# An antibody Fv against a TerB family protein

The surface covered by this antibody Fv lies on a TerB family tellurite resistance protein from Myxococcia, possibly one domain of a longer chain. It spans helices and loops and mixes acidic side chains with nonpolar ones.

Target sequence: MLDQLDRRDRLRLVEFVCSFAWADLEVKPEERVFISRLISRLELDEEENLKVQQWLDRPPSLDGLDPISIPPAHRRIFLEEIEGLIESDGEVSEEERDSLEIFKQLLGD

Starting binder: VH: EVQLQQSGTVLARPGASVKMSCEASGYTFTTREIHWLKKRPGQGLEWIGTINPRKGETSYNQRFKGKAKLTAVTSTSTAYMELSSLTNEDSAVYYCTRDVGFDGYLTLLAYWGQGTTLTVSS VL: DIQMTQTTSSLSASLGDRVTISCRASQDIGYYLTWYQQKPDGTVKLLIYYASFLYSGVPSRFSGSGSGTDYSLTISNLEQEDVANYFCQQSRSLPWTFGGGTKLEIK

Predicted structure:
Amino acid sequence: MLDQLDRRDRLRLVEFVCSFAWADLEVKPEERVFISRLISRLELDEEENLKVQQWLDRPPSLDGLDPISIPPAHRRIFLEEIEGLIESDGEVSEEERDSLEIFKQLLGD
Amino acid sequence: EVQLQQSGTVLARPGASVKMSCEASGYTFTTREIHWLKKRPGQGLEWIGTINPRKGETSYNQRFKGKAKLTAVTSTSTAYMELSSLTNEDSAVYYCTRDVGFDGYLTLLAYWGQGTTLTVSS
Amino acid sequence: DIQMTQTTSSLSASLGDRVTISCRASQDIGYYLTWYQQKPDGTVKLLIYYASFLYSGVPSRFSGSGSGTDYSLTISNLEQEDVANYFCQQSRSLPWTFGGGTKLEIK
């Protein structure tokens, strides 16, 4: 599943996941653990990991972060990882749910 | 139910300052930004600025920098806007809003206060 | 700043009509356009986001279209509760900017 993504798509996946972690204006410890495991599963290199650490300190830049730009073949993978992030602390906030529903609508889900 | 309740109509003299409020309910105040807008008759809305209530961080439209000051008090779930050095051009209806969305350029203004009317008598 | 223009400031139509409200941006905004409805009592509702996506709870007789610099809101089967001011907003870049609005009345 994740191994079907090229390096650009892997980094873009983490960018979306970090954006959702900021949905309630903070990144929770459980979300940081989830993202750390995702970095490992995607086999990100040192330079890519430094970018992710920046996104954990400040939300990712909004330029070009467009759900419609995700290739249709990858959209299920992106949605599954975002759902995993949101559920990582056992509670889904109303704000996270709202963000997820908008994301799903843009993807055609 | 998400609600934003704004303070009442303000009558002010030129040169004065005014502080208006936006009390949030129906959600956790610190999880979403509050945006402030200005509406003058015959003109479109203008974005004044945004406050992150968790950290108190603000961003302003350059045209309102020095005119508007945004603050938030988390214990009362209330955002505030102070307008200083008032002139007739500050006479307007002012709205607070809360977004829904997952990133900044899909920040969608889904919840609006009822508006606060400011009249500056010359 | 990106300027948003709604050239029609008011529009009168009959119940059951189909009306189209236009919004033009001064530069390409890449579908980052939102439509709002402000009722006469002052309440504001989000109708359409990303140019064409219906916000939750909005009747399907509302639809949005457009690309680049030219966007439209269409209201089919016009109803009395559609009497309102309709305005667009771009979210492509800060500062967010808004159209001047189009007031819709039912005759």
């Amino acid at each position: 599943m994740l191994d079907q993504l090229d390096r650009r798509d892997r980094l873009r996946l983490v960018e979306f996941v970090c954006s959702f972690a900021w949905a309630d204006l903070e990144v929770k410890p459980e979300e940081r653990v989830f993202i750390s495991r995702l970095i490992s599963r995607l086999e990100l290199d040192e330079e890519e990991n430094l970018k992710v650490q920046q996104w954990l300190d400040r939300p990712p830049s909004l330029d070009g972060l467009d759900p419609i730009s995700i290739p249709p073949a990858h959209r299920r993978i992106f949605l599954e990882e975002i759902e995993g992030l949101i559920e990582s602390d056992g509670e889904v906030s109303e704000e996270e749910r709202d963000s997820l529903e908008i994301f799903k609508q843009l993807l055609g889900d | 139910e998400v609600q934003l309740q704004q303070s009442g109509t303000v009558l002010a003299r030129p040169g004065a300052s005014v502080k208006m409020s936006c009390e949030a309910s129906g959600y956790t105040f610190t999880t979403r930004e509050i945006h402030w807008l200005k509406k003058r008759p015959g003109q479109g809305l203008e974005w004044i600025g945004t406050i992150n209530p968790r950290k108190g961080e603000t961003s302003y439209n350059q045209r309102f920098k020095g005119k508007a000051k945004l603050t938030a008090v988390t214990s009362t779930s209330t955002a505030y806007m102070e307008l200083s050095s008032l002139t007739n051009e500050d006479s307007a209806v002012y709205y607070c809003t809360r977004d829904v969305g997952f990133d900044g350029y899909l920040t969608l203004l889904a919840y609006w206060g009822q508006g606060t009317t400011l009249t500056v008598s010359s | 700043d990106i300027q948003m223009t709604q050239t029609t400031s008011s529009l009168s139509a009959s119940l059951g009509d189909r009306v189209t409200i236009s919004c033009r941006a001064s530069q390409d905004i890449g579908y980052y356009l939102t439509w709002y409805q402000q009722k006469p009592d002052g309440t504001v509702k989000l109708l359409i986001y990303y140019a064409s996506f219906l916000y939750s709870g909005v009747p399907s007789r509302f639809s949005g279209s457009g690309s680049g610099t030219d966007y439209s809101l269409t209201i089919s089967n016009l109803e009395q509760e559609d009497v309102a001011n309709y305005f667009c907003q771009q979210s492509r870049s800060l500062p967010w900017t808004f159209g001047g609005g189009t007031k819709l009345e039912i005759k």

Binder residues carry the prefix H: for the heavy chain or L: for the light chain, and are numbered sequentially along each chain. Residues without a prefix belong to the target.

At the outset, CDR-H1 and CDR-H2 face D24, L25, E26 and E95. CDR-H3 reaches between the L62–P67 stretch and the helix bearing S99, I102 and F103, while the light chain covers D66, I68, Q105 and L106.

All structures and binding outcomes here are predictions from modeled complexes, not measurements. Each variant is built on and compared with the parent sequence, the best design up to that point.

## H:T31A/H:F102W/L:Y49L

H:T31A/H:F102W/L:Y49L appears detrimental to predicted binding. In the parent, H:T31 hydrogen-bonds to E95, H:F102 nestles among F16, F20, P67, S99 and F103, and the framework residue L:Y49 bonds to Q105. The edits remove two hydroxyls and enlarge a surrounded ring. Any of these could matter, but the variant has no reliable pose to distinguish them.

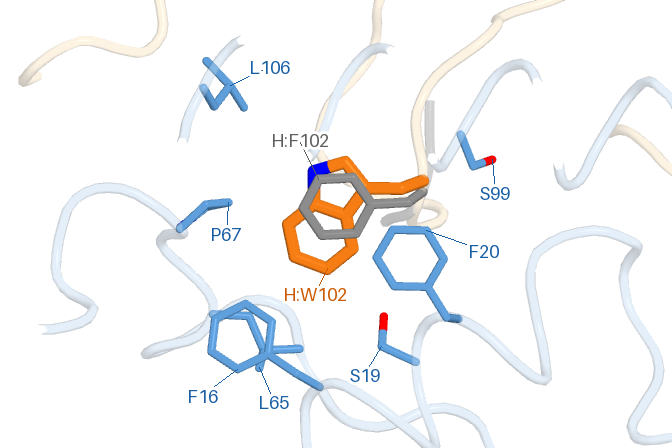
H:F102W beside F20, P67 and S99, with the old side chain gray, the new one orange and target residues blue. Here and below, any dashes link polar atoms that lie close in one sampled model; the text goes by what most predictions agree on, which may be fewer bonds.

## H:N52M/H:Y105T/L:F53M

H:N52M/H:Y105T/L:F53M gives a much worse predicted binder. H:N52 normally touches L25, H:Y105 lies against L62 and L65, and L:F53 covers I68, Q105 and L106. Trading two broad rings for a short threonine and a flexible methionine may weaken that packing, although the new placement is uncertain.

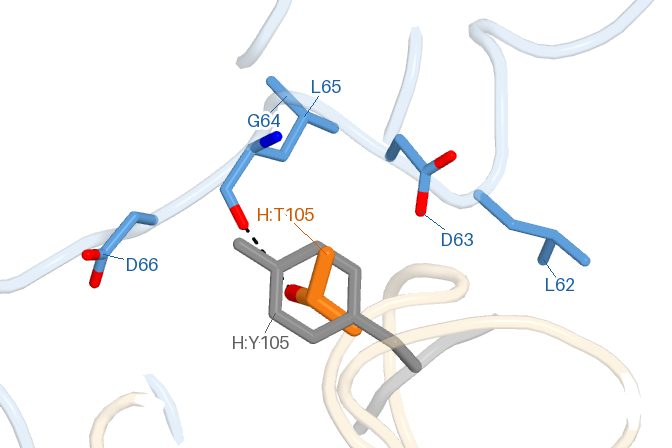
H:Y105T beside the target stretch from L62 to D66.

## H:T28I/H:T30S/H:T31I

Variant H:T28I/H:T30S/H:T31I behaves as a severely compromised binder in the models. Of these CDR-H1 threonines, only H:T31 makes substantial contact, with D24 and E95. Isoleucine keeps threonine's branching but cannot hydrogen-bond through its side chain, plausibly a poor trade beside carboxylates. No dependable pose is available to confirm this.

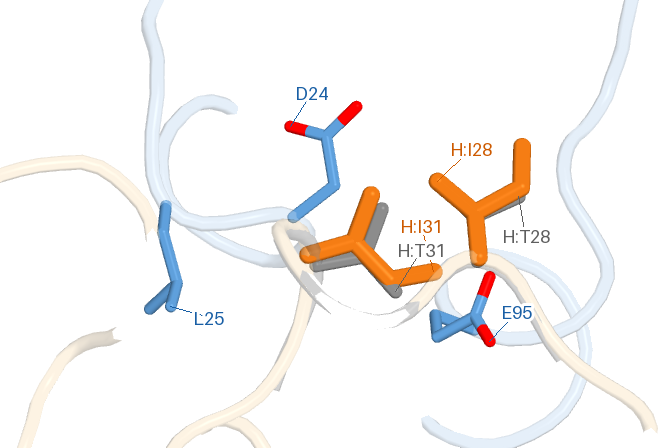
H:T31I and H:T28I near D24, L25 and E95, with the variant laid onto the parent's pose.

## H:T28R/H:G101D/L:Y32D

Within the binder, the H:T28R/H:G101D/L:Y32D change sharply decreases predicted affinity. In the parent, H:T28 grazes E95, the H:G101 backbone bonds to S99, and L:Y32 bonds to D66. The new contacts are unresolved, but aspartate could crowd the glycine site and, at L:32, repel D66.

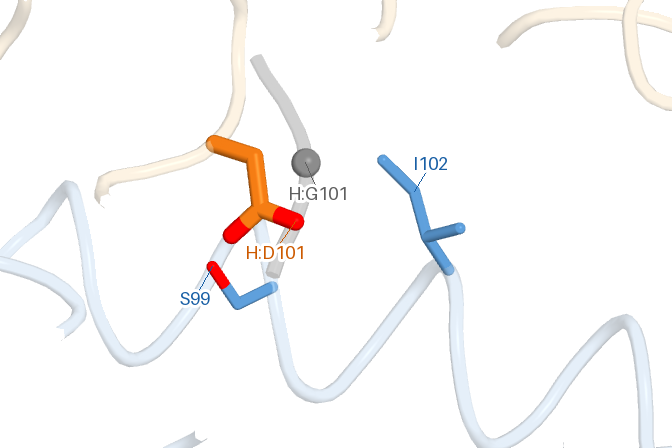
H:G101D near S99 and I102, with the variant superposed on the parent's pose.

## H:T31R/H:D103F

Benchmarked against the parent sequence, H:T31R/H:D103F ranks higher for predicted binding. Where threonine offered a hydrogen bond to E95, H:R31 forms salt bridges with both D24 and E95. In CDR-H3, H:D103 only skimmed the target, whereas H:F103 packs against F20, P67, S99 and I102, and neighboring H:F102 gives up P67.

Both edits make chemical sense, with a cation between acids and a ring in a largely nonpolar site, but their shares of the gain are unknown. Both are carried forward.

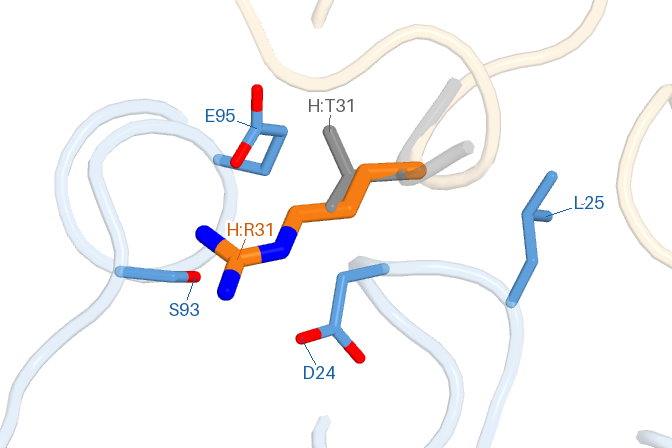
H:T31R with D24, L25, S93 and E95.

## H:R31M/H:R32W/H:R54K

With H:R31M/H:R32W/H:R54K, predicted affinity falls steeply. The edits remove the H:R31 salt bridges and the H:R32 side chain, which contacts the A23 backbone and E95. Lysine preserves the charge that H:R54 presents to E26. Losing two cations over an acidic patch is a likely cause, though the models settle on no pose.

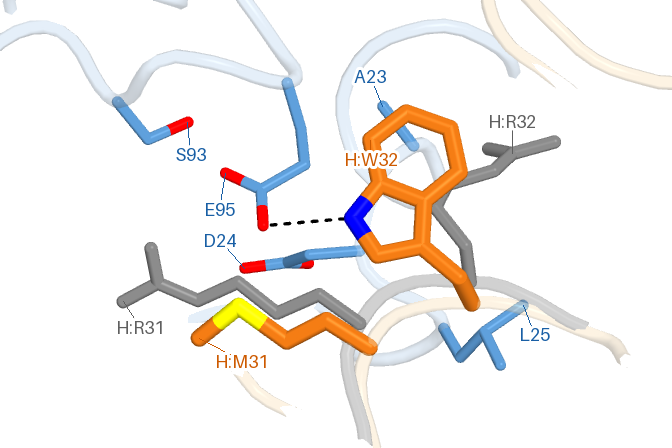
H:R31M and H:R32W near A23, D24, L25 and E95.

## L:Y49K/L:F53Y

L:Y49K/L:F53Y appears highly detrimental to predicted binding. L:K49 keeps a hydrogen bond to Q105 but loses tyrosine's packing on I102 and L106. L:Y53 merely brushes Q105, whereas phenylalanine also covered I68 and L106. The binder shifts, and H:R31 loses its bridge to D24. This patch seems to favor nonpolar coverage over added polarity.

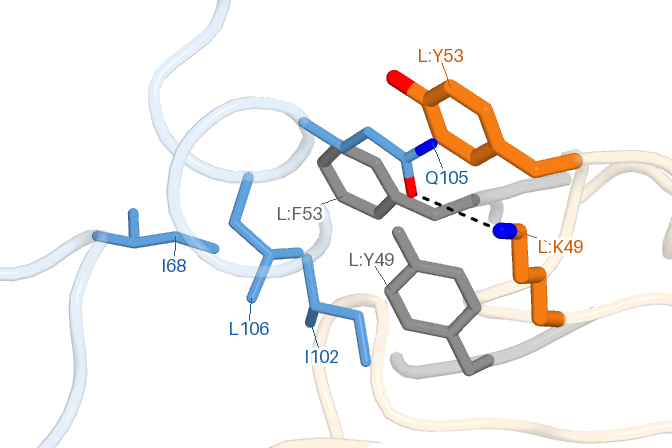
L:Y49K and L:F53Y with I68, I102, Q105 and L106.

## L:Y49E/L:Y50F

L:Y49E/L:Y50F yields a far worse predicted binder. Glutamate replaces the ring lying on I102 and L106, and phenylalanine removes the hydroxyl through which L:Y50 bonds to D66. Burying a charge against nonpolar residues is generally costly, but no trustworthy pose shows what happens here.

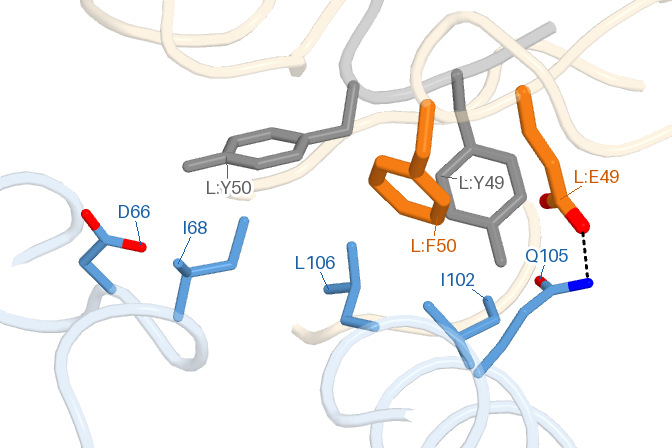
L:Y50F and L:Y49E near D66, I68, I102, Q105 and L106.

## H:R54H/H:F102K

Variant H:R54H/H:F102K behaves as an improved binder in the models. H:H54 gives up the salt bridge to E26 but packs against both L25 and E26. H:K102 leaves the phenylalanine's contacts with F20 and S99 and only grazes L62. Elsewhere, the H:T28 backbone gains a bond to E95, H:R32 a salt bridge to D24, and H:N52 contact with L25.

The edited residues' own contacts hardly explain the gain, which may come from better seating of CDR-H1 and CDR-H2. Both edits enter the parent sequence.

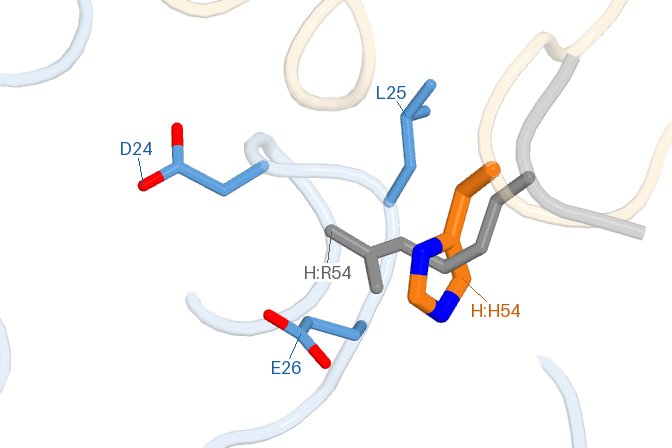
H:R54H beside D24, L25 and E26.

## H:G104H/H:Y105E

Within the binder, H:G104H/H:Y105E decreases predicted affinity. H:H104 packs against P67 and L106, but the backbone-to-backbone bond between glycine and L65 disappears. H:E105 still contacts L62 and D63 and bonds to the D63 backbone, yet brings a negative charge close to that aspartate. Repulsion and the lost backbone pairing may outweigh the added packing.

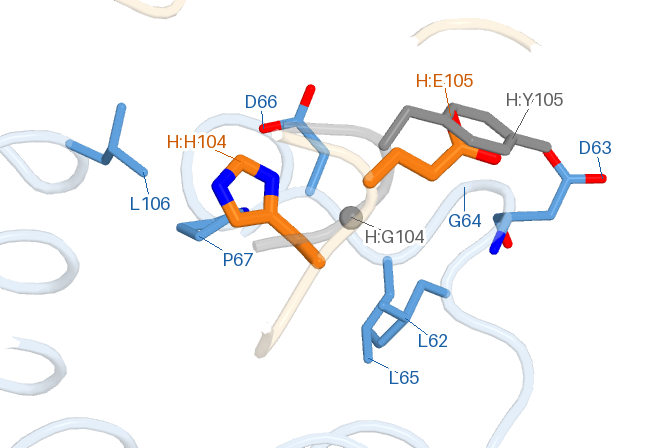
H:Y105E and H:G104H with L62 through P67 and L106.

## H:Y105L/L:Y50F/L:L54T

Against the parent sequence, H:Y105L/L:Y50F/L:L54T ranks lower for predicted binding. H:L105 loses tyrosine's hydrogen bond to D63 and makes only faint contact there and at L62. L:F50 retains I68 and L106 but lets go of D66, while L:T54, like the leucine before it, scarcely reaches Q105. Heavy-chain bonds to E95 and S99 also vanish, suggesting a cost spread across the interface.

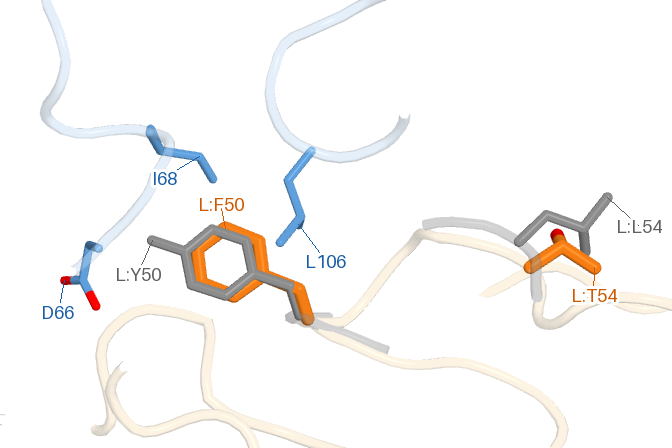
L:Y50F and L:L54T, shown with D66, I68 and L106.

## H:R32T/L:S56H

Through H:R32T/L:S56H, predicted affinity falls. H:R32 bridges to D24 and hydrogen-bonds to S99 and the backbones of A23 and E95, whereas the short threonine keeps only packing on E95. Neither residue at L:56 steadily touches the target, so loss of the arginine network is the likelier explanation.

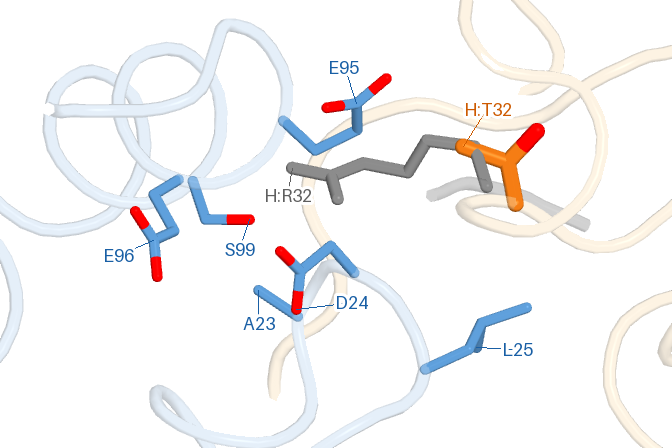
H:R32T with A23, D24, E95 and S99.

## H:R98S/L:Y55R

H:R98S/L:Y55R appears detrimental to predicted binding. H:R98 lies at the fringe of E95 and D98, and L:Y55 rests on I102, but neither replacement holds a contact. H:R32 gains bridges to E95 and D98 while H:R31 loses its bridge to D24. The new ion pairs seemingly fail to compensate for the losses.

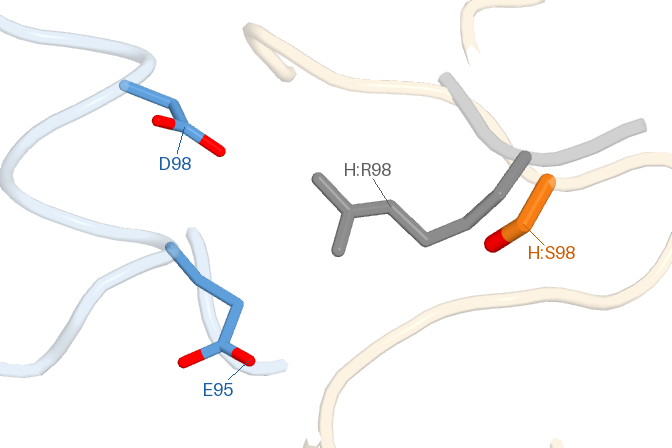
H:R98S near E95 and D98.

## H:T28S/H:Y111D/L:Y55V

H:T28S/H:Y111D/L:Y55V makes a much worse predicted binder. The H:T28 backbone bond to E95, the light touch of H:Y111 on D98 and the L:Y55 packing on I102 all disappear. H:R32 gains D98 but abandons its bonds to A23, D24 and S99. These peripheral residues may help position the central ones, and a new aspartate near D98 could add repulsion.

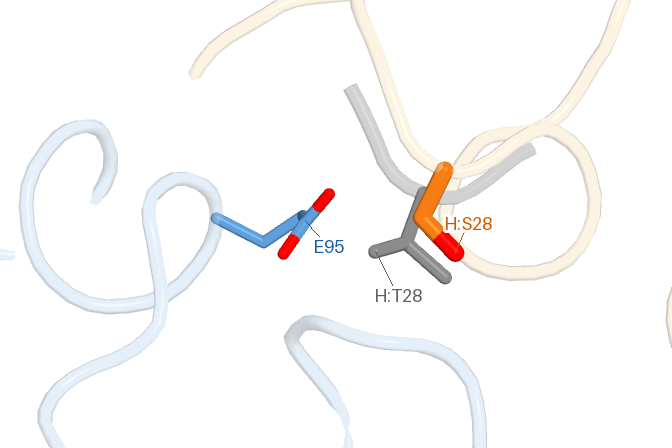
H:T28S near E95.

## H:R31S/L:Y32W

Variant H:R31S/L:Y32W behaves as a compromised binder in the models. H:S31 still touches D24 but cannot form arginine's salt bridges, and relief from the nearby like charge of K28 does not rescue the variant. L:W32 packs on D66 without tyrosine's hydrogen bond. At both sites contact survives while a polar bond to an acid is lost, which plausibly explains the decline.

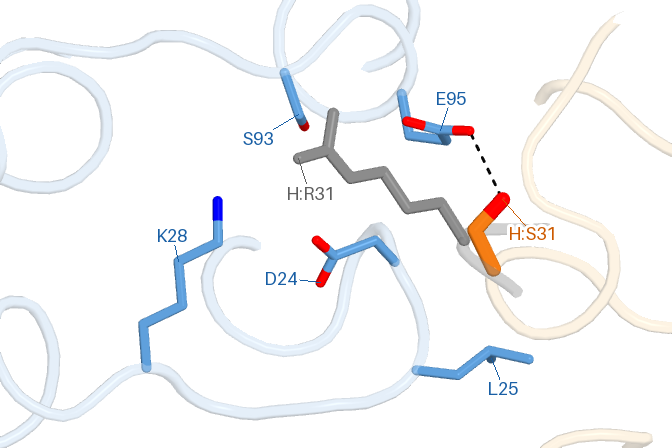
H:R31S with D24, K28 and E95.

## H:F103L/L:Y49K

Within the binder, H:F103L/L:Y49K lowers predicted affinity. H:L103 keeps P67, I102 and the target's F103 and picks up F20, but loses S99 and L106. L:K49 again bonds to Q105 in place of packing on I102 and L106. The pose shifts, as it did in the earlier variant containing this lysine, which casts suspicion on L:Y49K without clearing H:F103L.

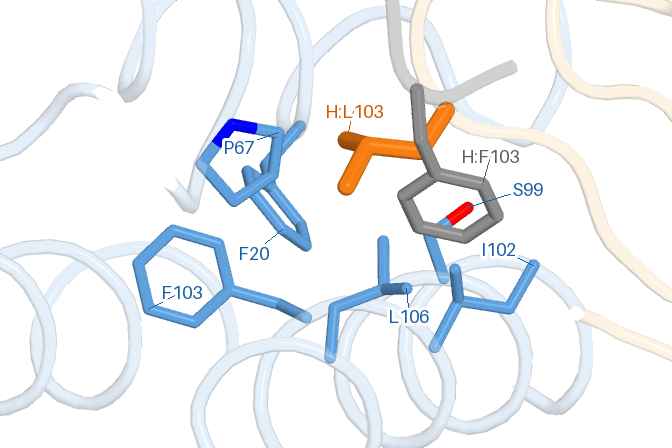
H:F103L among F20, P67, S99, I102, F103 and L106.

## H:Y105L/L:Y49F/L:L54T

Benchmarked against the parent sequence, H:Y105L/L:Y49F/L:L54T ranks higher for predicted binding. H:L105 packs on L62 and D63, exchanging tyrosine's bond to D63 for a backbone bond to D66. L:F49 keeps I102 and L106 and adds Q105, to which the L:T54 backbone now bonds. All three edits are kept.

H:Y105L and L:L54T also occurred in a lower-ranked variant, paired with L:Y50F instead of L:Y49F. The difference therefore lies in removing the hydroxyl at L:49, keeping it at L:50, or both.

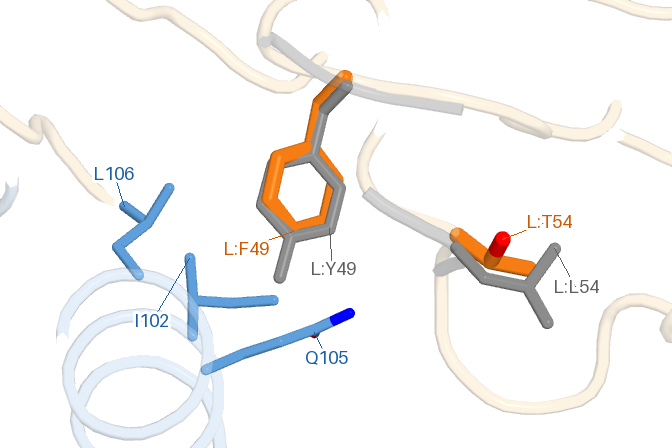
L:Y49F and L:L54T with I102, Q105 and L106.

## The resulting design

The best design overall combines H:T31R/H:R54H/H:F102K/H:D103F/H:Y105L with L:Y49F/L:L54T. It ranks far above the start for predicted binding, and its interface is modeled with confidence.

Final binder: VH: EVQLQQSGTVLARPGASVKMSCEASGYTFTRREIHWLKKRPGQGLEWIGTINPHKGETSYNQRFKGKAKLTAVTSTSTAYMELSSLTNEDSAVYYCTRDVGKFGLLTLLAYWGQGTTLTVSS VL: DIQMTQTTSSLSASLGDRVTISCRASQDIGYYLTWYQQKPDGTVKLLIFYASFTYSGVPSRFSGSGSGTDYSLTISNLEQEDVANYFCQQSRSLPWTFGGGTKLEIK

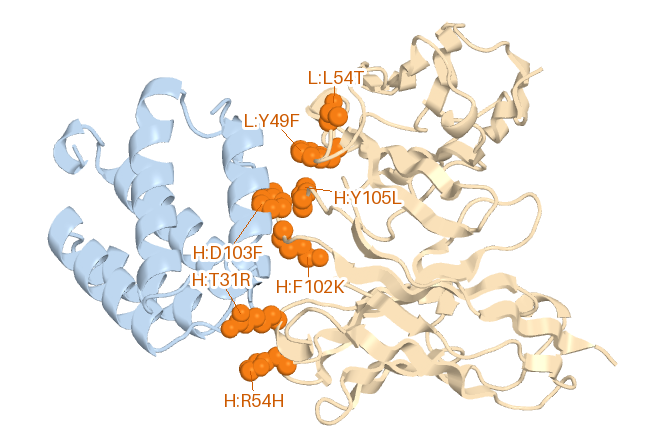
The final complex, with the target pale blue, the binder pale orange and side chains that differ from the start as orange spheres.

## What the target wants from a binder

Because edits always came in groups, these preferences are inferences. Over D24 and E95, the predictions favor long cationic side chains, with arginines at H:31 and H:32. At nearby L25 and E26, histidine at H:54 serves without a salt bridge.

The nonpolar surface of P67, I68, I102, F103 and L106 favors rings: phenylalanine at H:103, L:49 and L:53, and tyrosine at L:50 and L:55. Along L62–D66, the favored arrangement is glycine at H:104 and leucine at H:105, both making backbone bonds, with tyrosine at L:32 bonding to D66.

The predictions disfavor charge at L:49, new acids near D63, D66 or D98, and uncharged replacements for the CDR-H1 arginines. They also discourage added contacts that come at the expense of the bonds seating CDR-H1 against D24, E95 and S99.